Biochemist: The target is the putative copper-importing P-type ATPase A from Methanobacteriales, possibly a single domain of it.

Target sequence: MLKKAVVFDIAGTLIKRCRAVKNINTGKLSESGSLELVDKLGNSALVVMQIDTRKSIMKADPKEKLYDFLTNNAIDVDISYSSSNIRKNDILKKLKDNTVTMKEFQNVASYLKKKNNFIQLCSGSAFLFNVSNDEIEYIIAAGGQIFPHVACVIQTLKNQGIEPFIASGDRKESLHEIGKIINIPKENIFDTANTLRKEKIVVELKSRYKVMMVGNGPNDILAFKKADLSVLTLEQNEPISQSIIDEVDIVINNITELLDINF

Starting nanobody, numbered sequentially: QVQLQESGGGLVQAGGSLRLSCAASGNIDRFNLLGWYRQAPGKEREFVAAILGRGRTNYADSVKGRFTISRDNAKNTVYLQMNSLKPEDTAVYYCASGRNRYWGQGTQVTVSS

In silico complex, binder last:
């Protein structure tokens, strides 16, 4: 009798990508799209801070100015999207006199966490810089929340004799935290897995198992192609390209529907 | 083992409408992905439409706004409503399931000018 395994992607598959945005001028918090804000504002840049929000930003002195926090900790920034030709070094120079403090970044991250009780973050922080007036207009926090019922679904699959695995491009420490919460042992977790690595993991597991692949994005496409059964989840509710659709057998709307699939 | 049977093709004037049906049988249920593809003479088979669930659908750019895919889970049947037909829509239309591993025999749609 052939053993059965399920390989899960993480972001968008088991973890909802979550975002919170604060308008600095009004104090209004929302979940608006950050790219929409750049286009709507015009002459602006979305600047991503290259540091973990949970482990660093949340521990900062809330009164510390953003410029001082960045320079005192040698934190790099990148422009991820822009409607302007401004360079990151020009933004950094203009931030020297800016009065936005780390409290603002902490408030947005706390709002995100409050709205999403079980965030186990691949967390990030960013700001939207208005080039016309040299001001920060929005603060952005991003993270992930385990979808409802994931731990229960995984336990039920285990009780049916189906071995769960994770294959994700995310970092080892983050995936091990998630695995602990949802009861996937770290020996079944494959971190730092790009599209090619995910394919190889599925092929290798097929030597011992009948393999189901569950995913949601373009980095799963090769793993879908090689799996014995390929499942696309729509729970993240994002656009799906036809190239992914061509490589799947099953479509589910949420993770609990896995329990109704005959595998 | 999935079996797919297309019907509803035929000859129609440009600007007209047709409704294609695909009856699915065998080891298939509401979770199985079903879609429509087409192949014009001398061309590669191309994607037309797929139904994903929760009212989610996916369409080729060339048919958006003119074609509508729907599914009757009780009958395991997928429909393609084709409106505002153009001569370039002339093709054999295929229903497909899974990673395009199960195909129907196809139904001819001919749109005359």
């Amino acid at each position: 009798m052939l053993k059965k395994a399920v390989v899960f992607d993480i972001a968008g598959t088991l973890i909802k990508r979550c975002r919170a945005v604060k308008n600095i001028n009004t104090g209004k918090l929302s979940e608006s799209g950050s790219l929409e804000l750049v286009d709507k504002l015009g002459n602006s840049a979305l600047v991503v801070m290259q540091i973990d929000t949970r482990k660093s930003i949340m521990k900062a002195d809330p009164k510390e100015k953003l410029y001082d926090f960045l320079t005192n900790n040698a934190i790099d920034v990148d422009i991820s999207y822009s409607s302007s030709n401004i360079r990151k070094n020009d933004i950094l120079k203009k931030l020297k006199d800016n009065t936005v403090t780390m409290k603002e970044f902490q408030n947005v991250a706390s709002y995100l966490k409050k709205k999403n009780n079980f965030i186990q973050l691949c967390s990030g922080s960013a700001f939207l810089f208005n080039v016309s007036n040299d001001e920060i207009e929005y603060i952005i926090a991003a993270g992930g929340q385990i979808f409802p019922h994931v731990a229960c679904v995984i336990q039920t699959l285990k009780n049916q004799g189906i071995e769960p695995f994770i294959a994700s491009g995310d970092r080892k420490e983050s995936l091990h935290e998630i695995g602990k919460i949802i009861n996937i042992p770290k020996e079944n977790i494959f971190d730092t897995a790009n599209t090619l690595r995910k394919e190889k993991i599925v092929v290798e597991l097929k030597s011992r198992y009948k393999v189901m692949m569950v995913g949601n994005g373009p980095n799963d496409i090769l793993a879908f192609k090689k799996a014995d059964l390929s499942v696309l989840t729509l729970e993240q509710n994002e656009p799906i390209s036809q190239s992914i659709i061509d490589e799947v057998d099953i479509v589910i709307n949420n993770i609990t529907e896995l329990l109704d699939i005959n595998f | 083992q999935v079996q797919l049977q297309e019907s509803g093709g035929g000859l129609v004037q440009a600007g007209g409408s047709l409704r294609l049906s695909c009856a699915a049988s065998g080891n298939i249920d509401r979770f199985n992905l079903l879609g429509w593809y087409r192949q014009a003479p001398g061309k590669e088979r191309e994607f037309v439409a797929a139904i994903l669930g929760r009212g989610r659908t996916n369409y080729a750019d060339s048919v958006k706004g003119r074609f509508t895919i729907s599914r009757d889970n009780a009958k395991n049947t997928v429909y393609l409503q084709m409106n505002s037909l153009k001569p370039e829509d002339t093709a054999v239309y295929y229903c497909a399931s899974g990673r395009n591993r199960y195909w129907g025999q196809g139904t001819q749609v001919t749109v005359s000018s």

Structural biologist: All structures here are computed, so every effect on binding is a prediction rather than a measurement.

Biochemist: The first trial changes the binder's Arg54 to Lys and Arg99 to Trp. What do those arginines touch?

Structural biologist: Arg54, in CDR2, rests against target Asn253. Arg99, in CDR3, forms a salt bridge with target Asp249 and hydrogen-bonds to the backbone of Phe224, Lys225, Ala227 and Asp228. Predicted affinity decreases, and no reliable pose emerges. Tryptophan probably suits this polar site poorly, though either edit could be responsible.

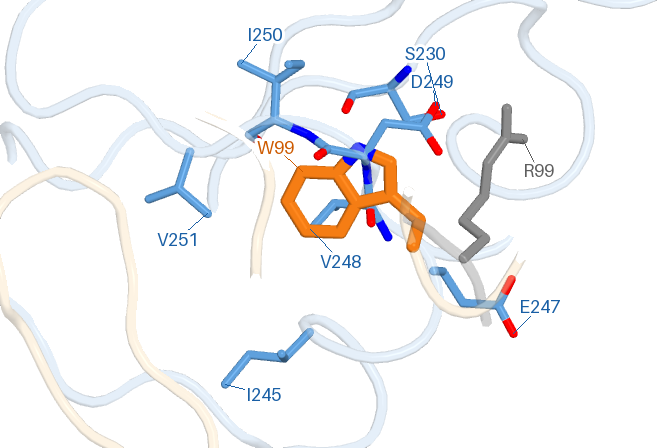
Arg99 to Trp, overlaid on the parent's pose near target Ser230 and Asp249, with the old side chain gray, the new one orange and target residues blue. These views use one predicted model apiece and draw its polar contacts as dashes; some don't hold up in repeat predictions, and the text doesn't count them.

Biochemist: What about Leu52 to Asp, Gly53 to Glu and Arg54 to Lys, all in CDR2?

Structural biologist: Leu52 lies against target Ile245 and Val251, Gly53 grazes Leu234 and Asn253, and Arg54 leans on Asn253. Again predicted affinity decreases, without a trustworthy pose. Placing acids beside hydrophobic residues may be costly, but the edits cannot be separated.

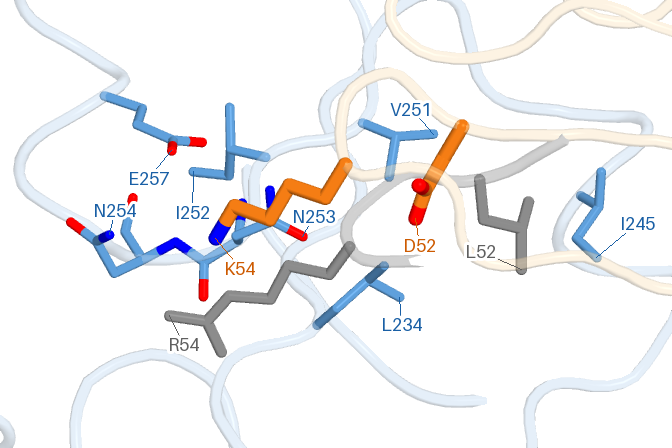
Leu52 to Asp and Arg54 to Lys, overlaid on the parent's pose near target Ile245, Val251 and Asn253.

Biochemist: And Asn32 to Tyr, in CDR1?

Structural biologist: Asn32 only brushes target Asp249 and Ile250. With tyrosine, predicted affinity increases, and this becomes the parent. The ring packs against both residues, plausibly covering surface that asparagine leaves open. Binder Arg30 also gains a salt bridge to target Asp260, and Arg99 adds hydrogen bonds to Ser230 and Asp246.

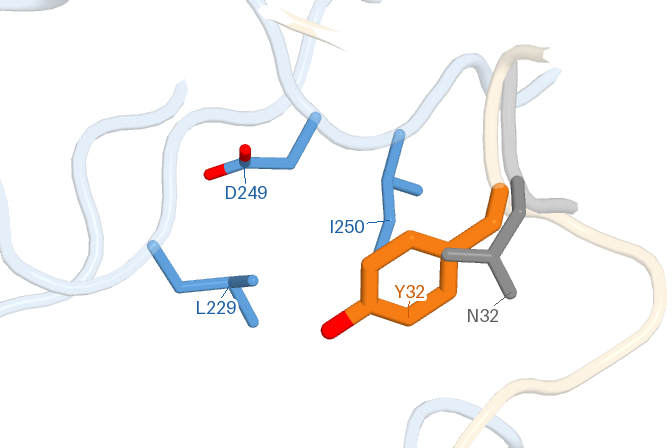
Asn32 to Tyr beside target Leu229, Asp249 and Ile250.

Biochemist: What happens next door, with Phe31 to Asn?

Structural biologist: Phe31 contacts target Ile250, Glu257, Asp260 and Ile261, and pairs its backbone with Val251. Predicted affinity is essentially unchanged, so the parent stays. Asn31 keeps the Ile250 contact and hydrogen-bonds to the backbone of Asp260. Binder Arg30 loses its salt bridge, but Tyr32 reaches target Leu229 and Arg56 bonds to Asn253, so gains may offset losses.

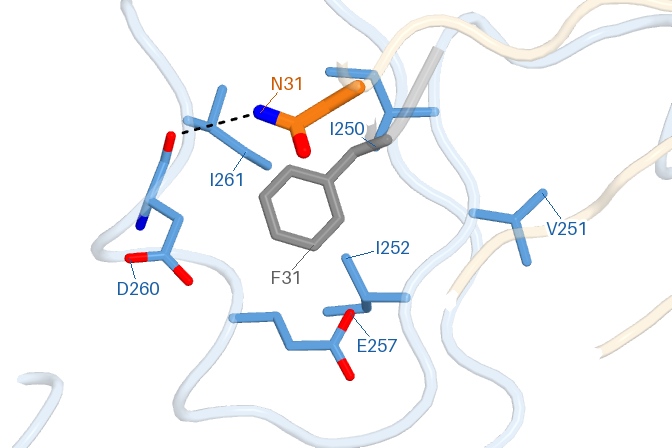
Phe31 to Asn near target Ile250, Glu257, Asp260 and Ile261.

Biochemist: The next trial combines Asn27 to Gln, Tyr32 to Asn and Asn58 to Tyr.

Structural biologist: In CDR1, Asn27 hydrogen-bonds to target Asn262, and Tyr32 covers Asp249 and Ile250. In CDR2, Asn58 hydrogen-bonds to Gln242. Predicted affinity increases, and all three edits carry forward. Gln27 has no persistent contact and Asn32 makes little, while Tyr58 lies against target Gln242 and Ile245. That packing on a helix is a plausible source of the gain, but it is not tested alone.

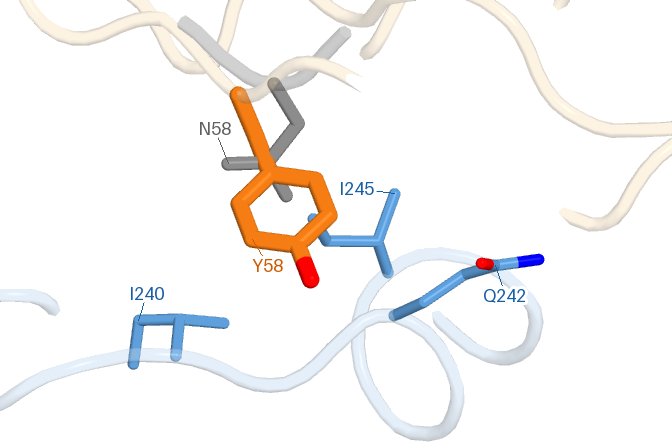
Asn58 to Tyr beside target Ile240, Gln242 and Ile245.

Biochemist: How does Arg99 to Lys fare?

Structural biologist: Arg99 bonds to four target backbone positions and Ser230, besides pairing with Asp249. The edit increases predicted affinity, giving a new parent. Lys99 keeps the salt bridge and the bonds to Phe224, Ala227 and Ser230, and now packs against Ser230 too. It makes fewer hydrogen bonds, so perhaps its compact charged tip simply fits better.

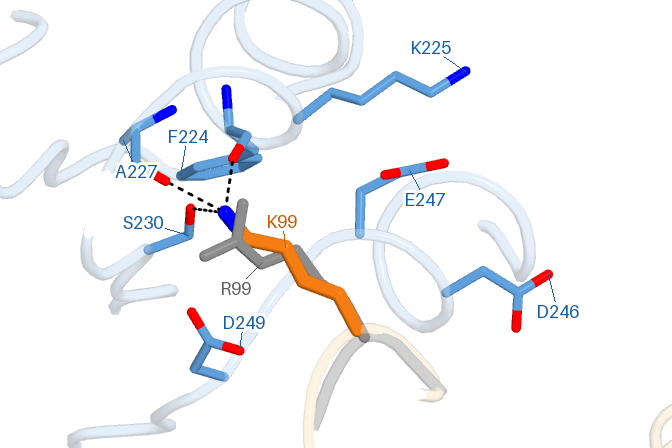
Arg99 to Lys among target Phe224, Ala227, Ser230 and Asp249.

Biochemist: Now take Phe31 to Asn, Leu52 to Pro and Arg54 to His together.

Structural biologist: Phe31 touches target Ile250, Ile252, Glu257 and Asp260 and pairs with the Val251 backbone. Leu52 meets Val251, and Arg54 skims Asn253. Predicted affinity decreases sharply. Asn31 retains only Ile250, Pro52 still meets Val251, and His54 makes slight contact. Binder Leu33, Arg56 and Tyr58 all lose packing. Since Asn31 is tolerated in an earlier parent, proline distorting CDR2 is a suspect, though an unproven one.

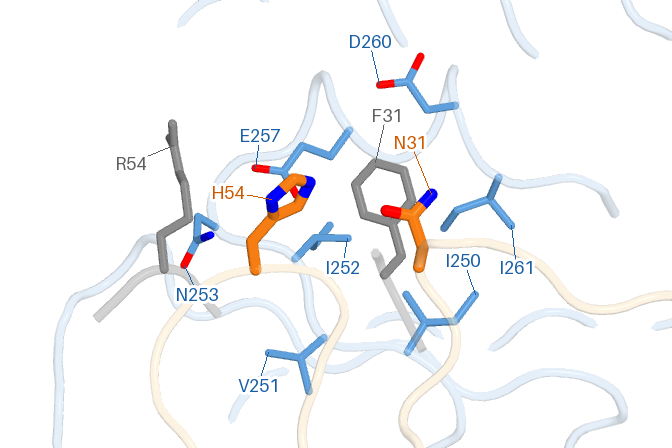
Phe31 to Asn and Arg54 to His near target Ile250, Asn253 and Glu257.

Biochemist: What does Asn100 to Lys do in CDR3?

Structural biologist: Asn100 sits just within reach of target Asp246. Predicted affinity decreases with this edit. Lys100 lies against Asp246 without forming a salt bridge, and binder Arg56 loses contact with target Leu234, although Tyr58 gains a bond to Ile240. In this setting the added charge may be poorly positioned.

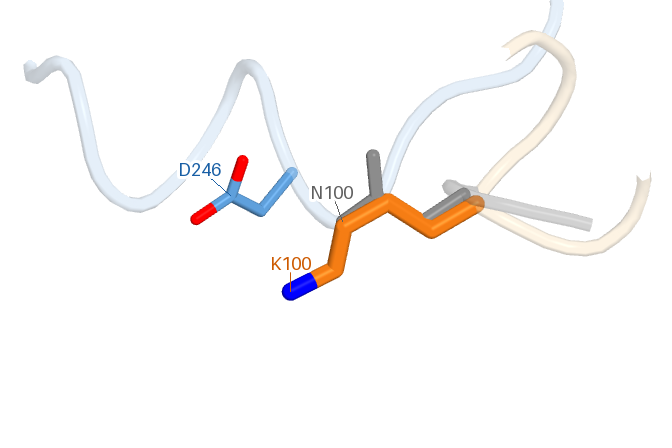
Asn100 to Lys beside target Asp246.

Biochemist: And its neighbor, Arg101 to Gln?

Structural biologist: Arg101 has only glancing contact with target Asp228 and Asp249. The result is a large decrease in predicted affinity. Gln101 makes no lasting contact, but so small a loss hardly explains the drop. Longer-range attraction between arginine and the two aspartates could matter.

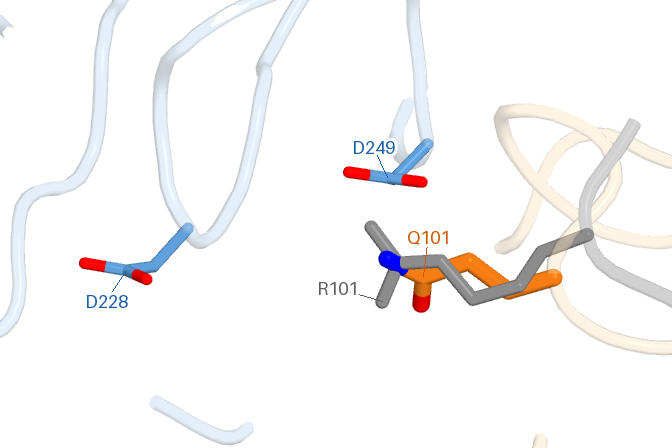
Arg101 to Gln near target Asp228 and Asp249.

Biochemist: Back in CDR2, what about Arg56 to Ser?

Structural biologist: Arg56 lies along target Leu234 and hydrogen-bonds to Asn237. Shortening it decreases predicted affinity. Ser56 scarcely reaches Leu234 and loses the hydrogen bond, suggesting that this target loop needs a long side chain with a polar end.

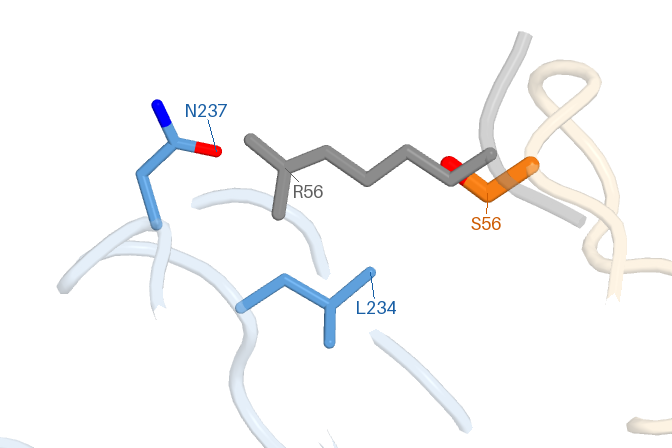
Arg56 to Ser near target Leu234 and Asn237.

Biochemist: Suppose Phe31 to Arg, Asn32 to Tyr and Asn100 to Lys come together.

Structural biologist: Phe31 rests on target Ile250, Ile252, Glu257 and Asp260. Asn32 grazes Asp249 and Ile250, and Asn100 grazes Asp246. Predicted affinity decreases steeply. Arg31 forms salt bridges with Glu257 and Asp260, and Tyr32 packs as before, but Lys100 hardly touches Asp246. The isoleucine contacts at position 31 disappear, and binder Leu33, Arg56 and Tyr58 lose packing, so the new salt bridges may come at the expense of the overall fit.

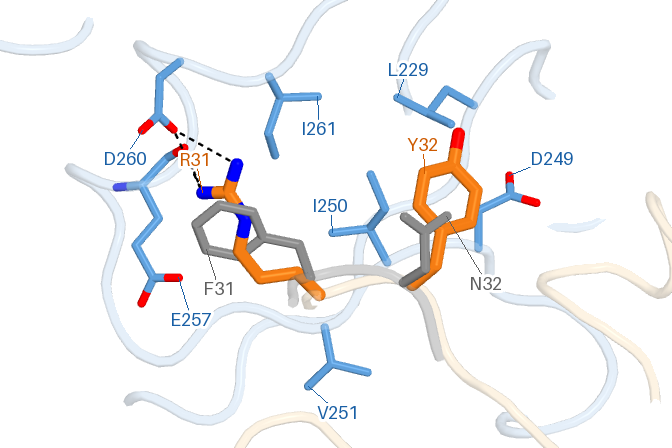
Phe31 to Arg and Asn32 to Tyr near target Asp249, Ile250, Glu257 and Asp260.

Biochemist: What follows from Lys99 to Ser?

Structural biologist: Lys99 pairs with target Asp249 and bonds to Ser230 and the backbone of Phe224 and Ala227. A large decrease in predicted affinity follows, with no dependable pose. Serine is short and uncharged, so it presumably cannot maintain that network.

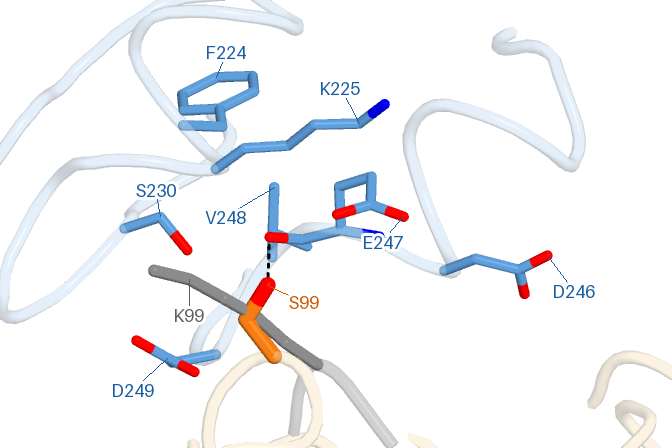
Lys99 to Ser near target Phe224, Ser230 and Asp249.

Biochemist: And Gly53 to Leu?

Structural biologist: Gly53 lightly touches target Asn253. Predicted affinity decreases greatly, and the pose is uncertain. There may be no room for a large side chain, or the loop may need glycine's backbone freedom. Either would also fit the earlier variant containing Glu53.

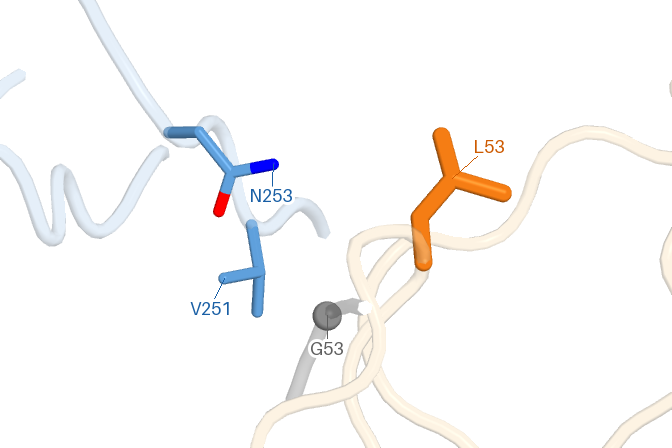
Gly53 to Leu, overlaid on the parent's pose near target Val251 and Asn253.

Biochemist: How about Leu33 to Tyr, in CDR1?

Structural biologist: Leu33 nestles against target Ile245 and Val251, and its backbone bonds to that of Asp249. Here predicted affinity decreases by a wide margin, leaving no credible pose. Tyrosine is probably too bulky for this hydrophobic spot.

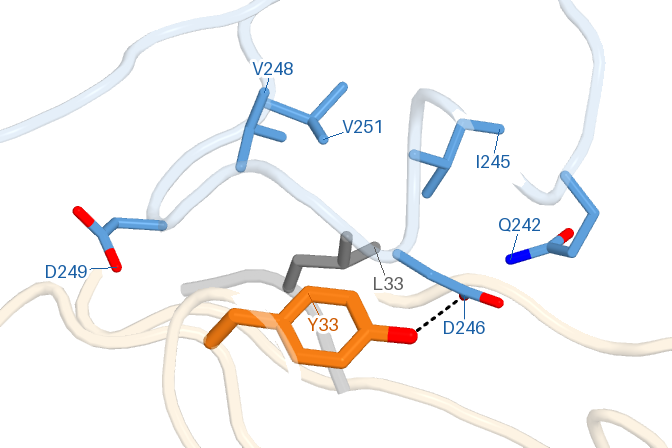
Leu33 to Tyr near target Ile245, Asp249 and Val251.

Biochemist: What about Asn32 to Tyr with Asn100 to Lys?

Structural biologist: Asn32 is marginally in contact with target Asp249 and Ile250, as Asn100 is with Asp246. Predicted affinity increases, and both edits are kept. Tyr32 packs against its two neighbors, and Lys100 now forms a salt bridge with Asp246. Binder Leu52 and Tyr58 also gain contacts with target Ile240. Lys100 alone is unfavorable, so Tyr32 may help position it or may supply the gain itself. The trial with Arg31 differs only at that position, which ties its large predicted loss to Phe31 to Arg.

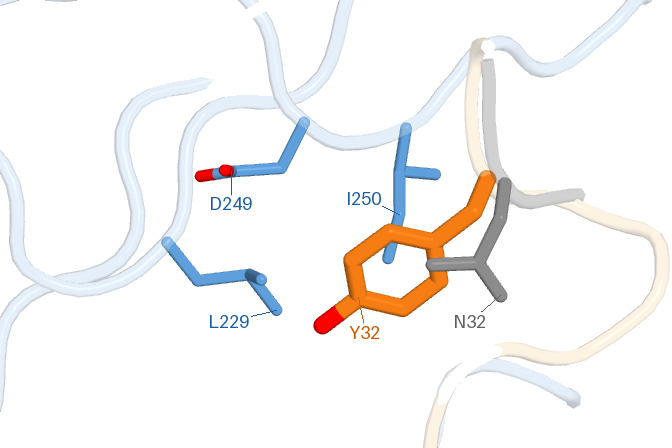
Asn32 to Tyr beside target Leu229, Asp249 and Ile250.

Biochemist: Which design comes out best overall?

Structural biologist: That one, with Gln27, Tyr32, Tyr58, Lys99 and Lys100. Its predicted affinity is far above the starting nanobody's, and its interface is modeled with confidence.

Final sequence: QVQLQESGGGLVQAGGSLRLSCAASGQIDRFYLLGWYRQAPGKEREFVAAILGRGRTYYADSVKGRFTISRDNAKNTVYLQMNSLKPEDTAVYYCASGKKRYWGQGTQVTVSS

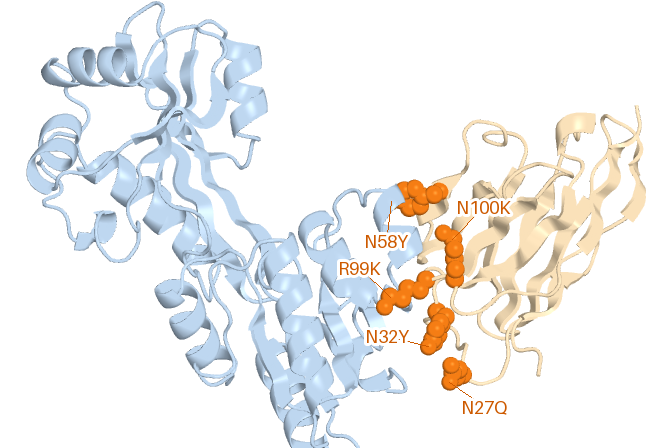
The final complex, with the target pale blue, the binder pale orange and side chains that differ from the start as orange spheres.

Biochemist: So what does this target want from a binder?

Structural biologist: The predictions favor positive CDR3 side chains facing the target's acids: Lys99 at Asp249 and the nearby backbone, Arg101 near Asp228 and Asp249, and Lys100 at Asp246 when accompanied by Tyr32. In CDR1, they favor backbone pairing with target Asp249 and Val251, Phe31 and Tyr32 against Ile250, and a leucine-sized residue at 33 against Ile245 and Val251. In CDR2, the best design keeps Gly53, a hydrophobic Leu52, a long Arg56 reaching target Asn237, and Tyr58 over Gln242 and Ile245.

They disfavor bulk at binder positions 33 and 53, short or neutral replacements at 56, 99 and 101, and arginine at 31, despite its salt bridges. Trp99, Asp52 and Pro52 are suspect too, though each appears only alongside other edits.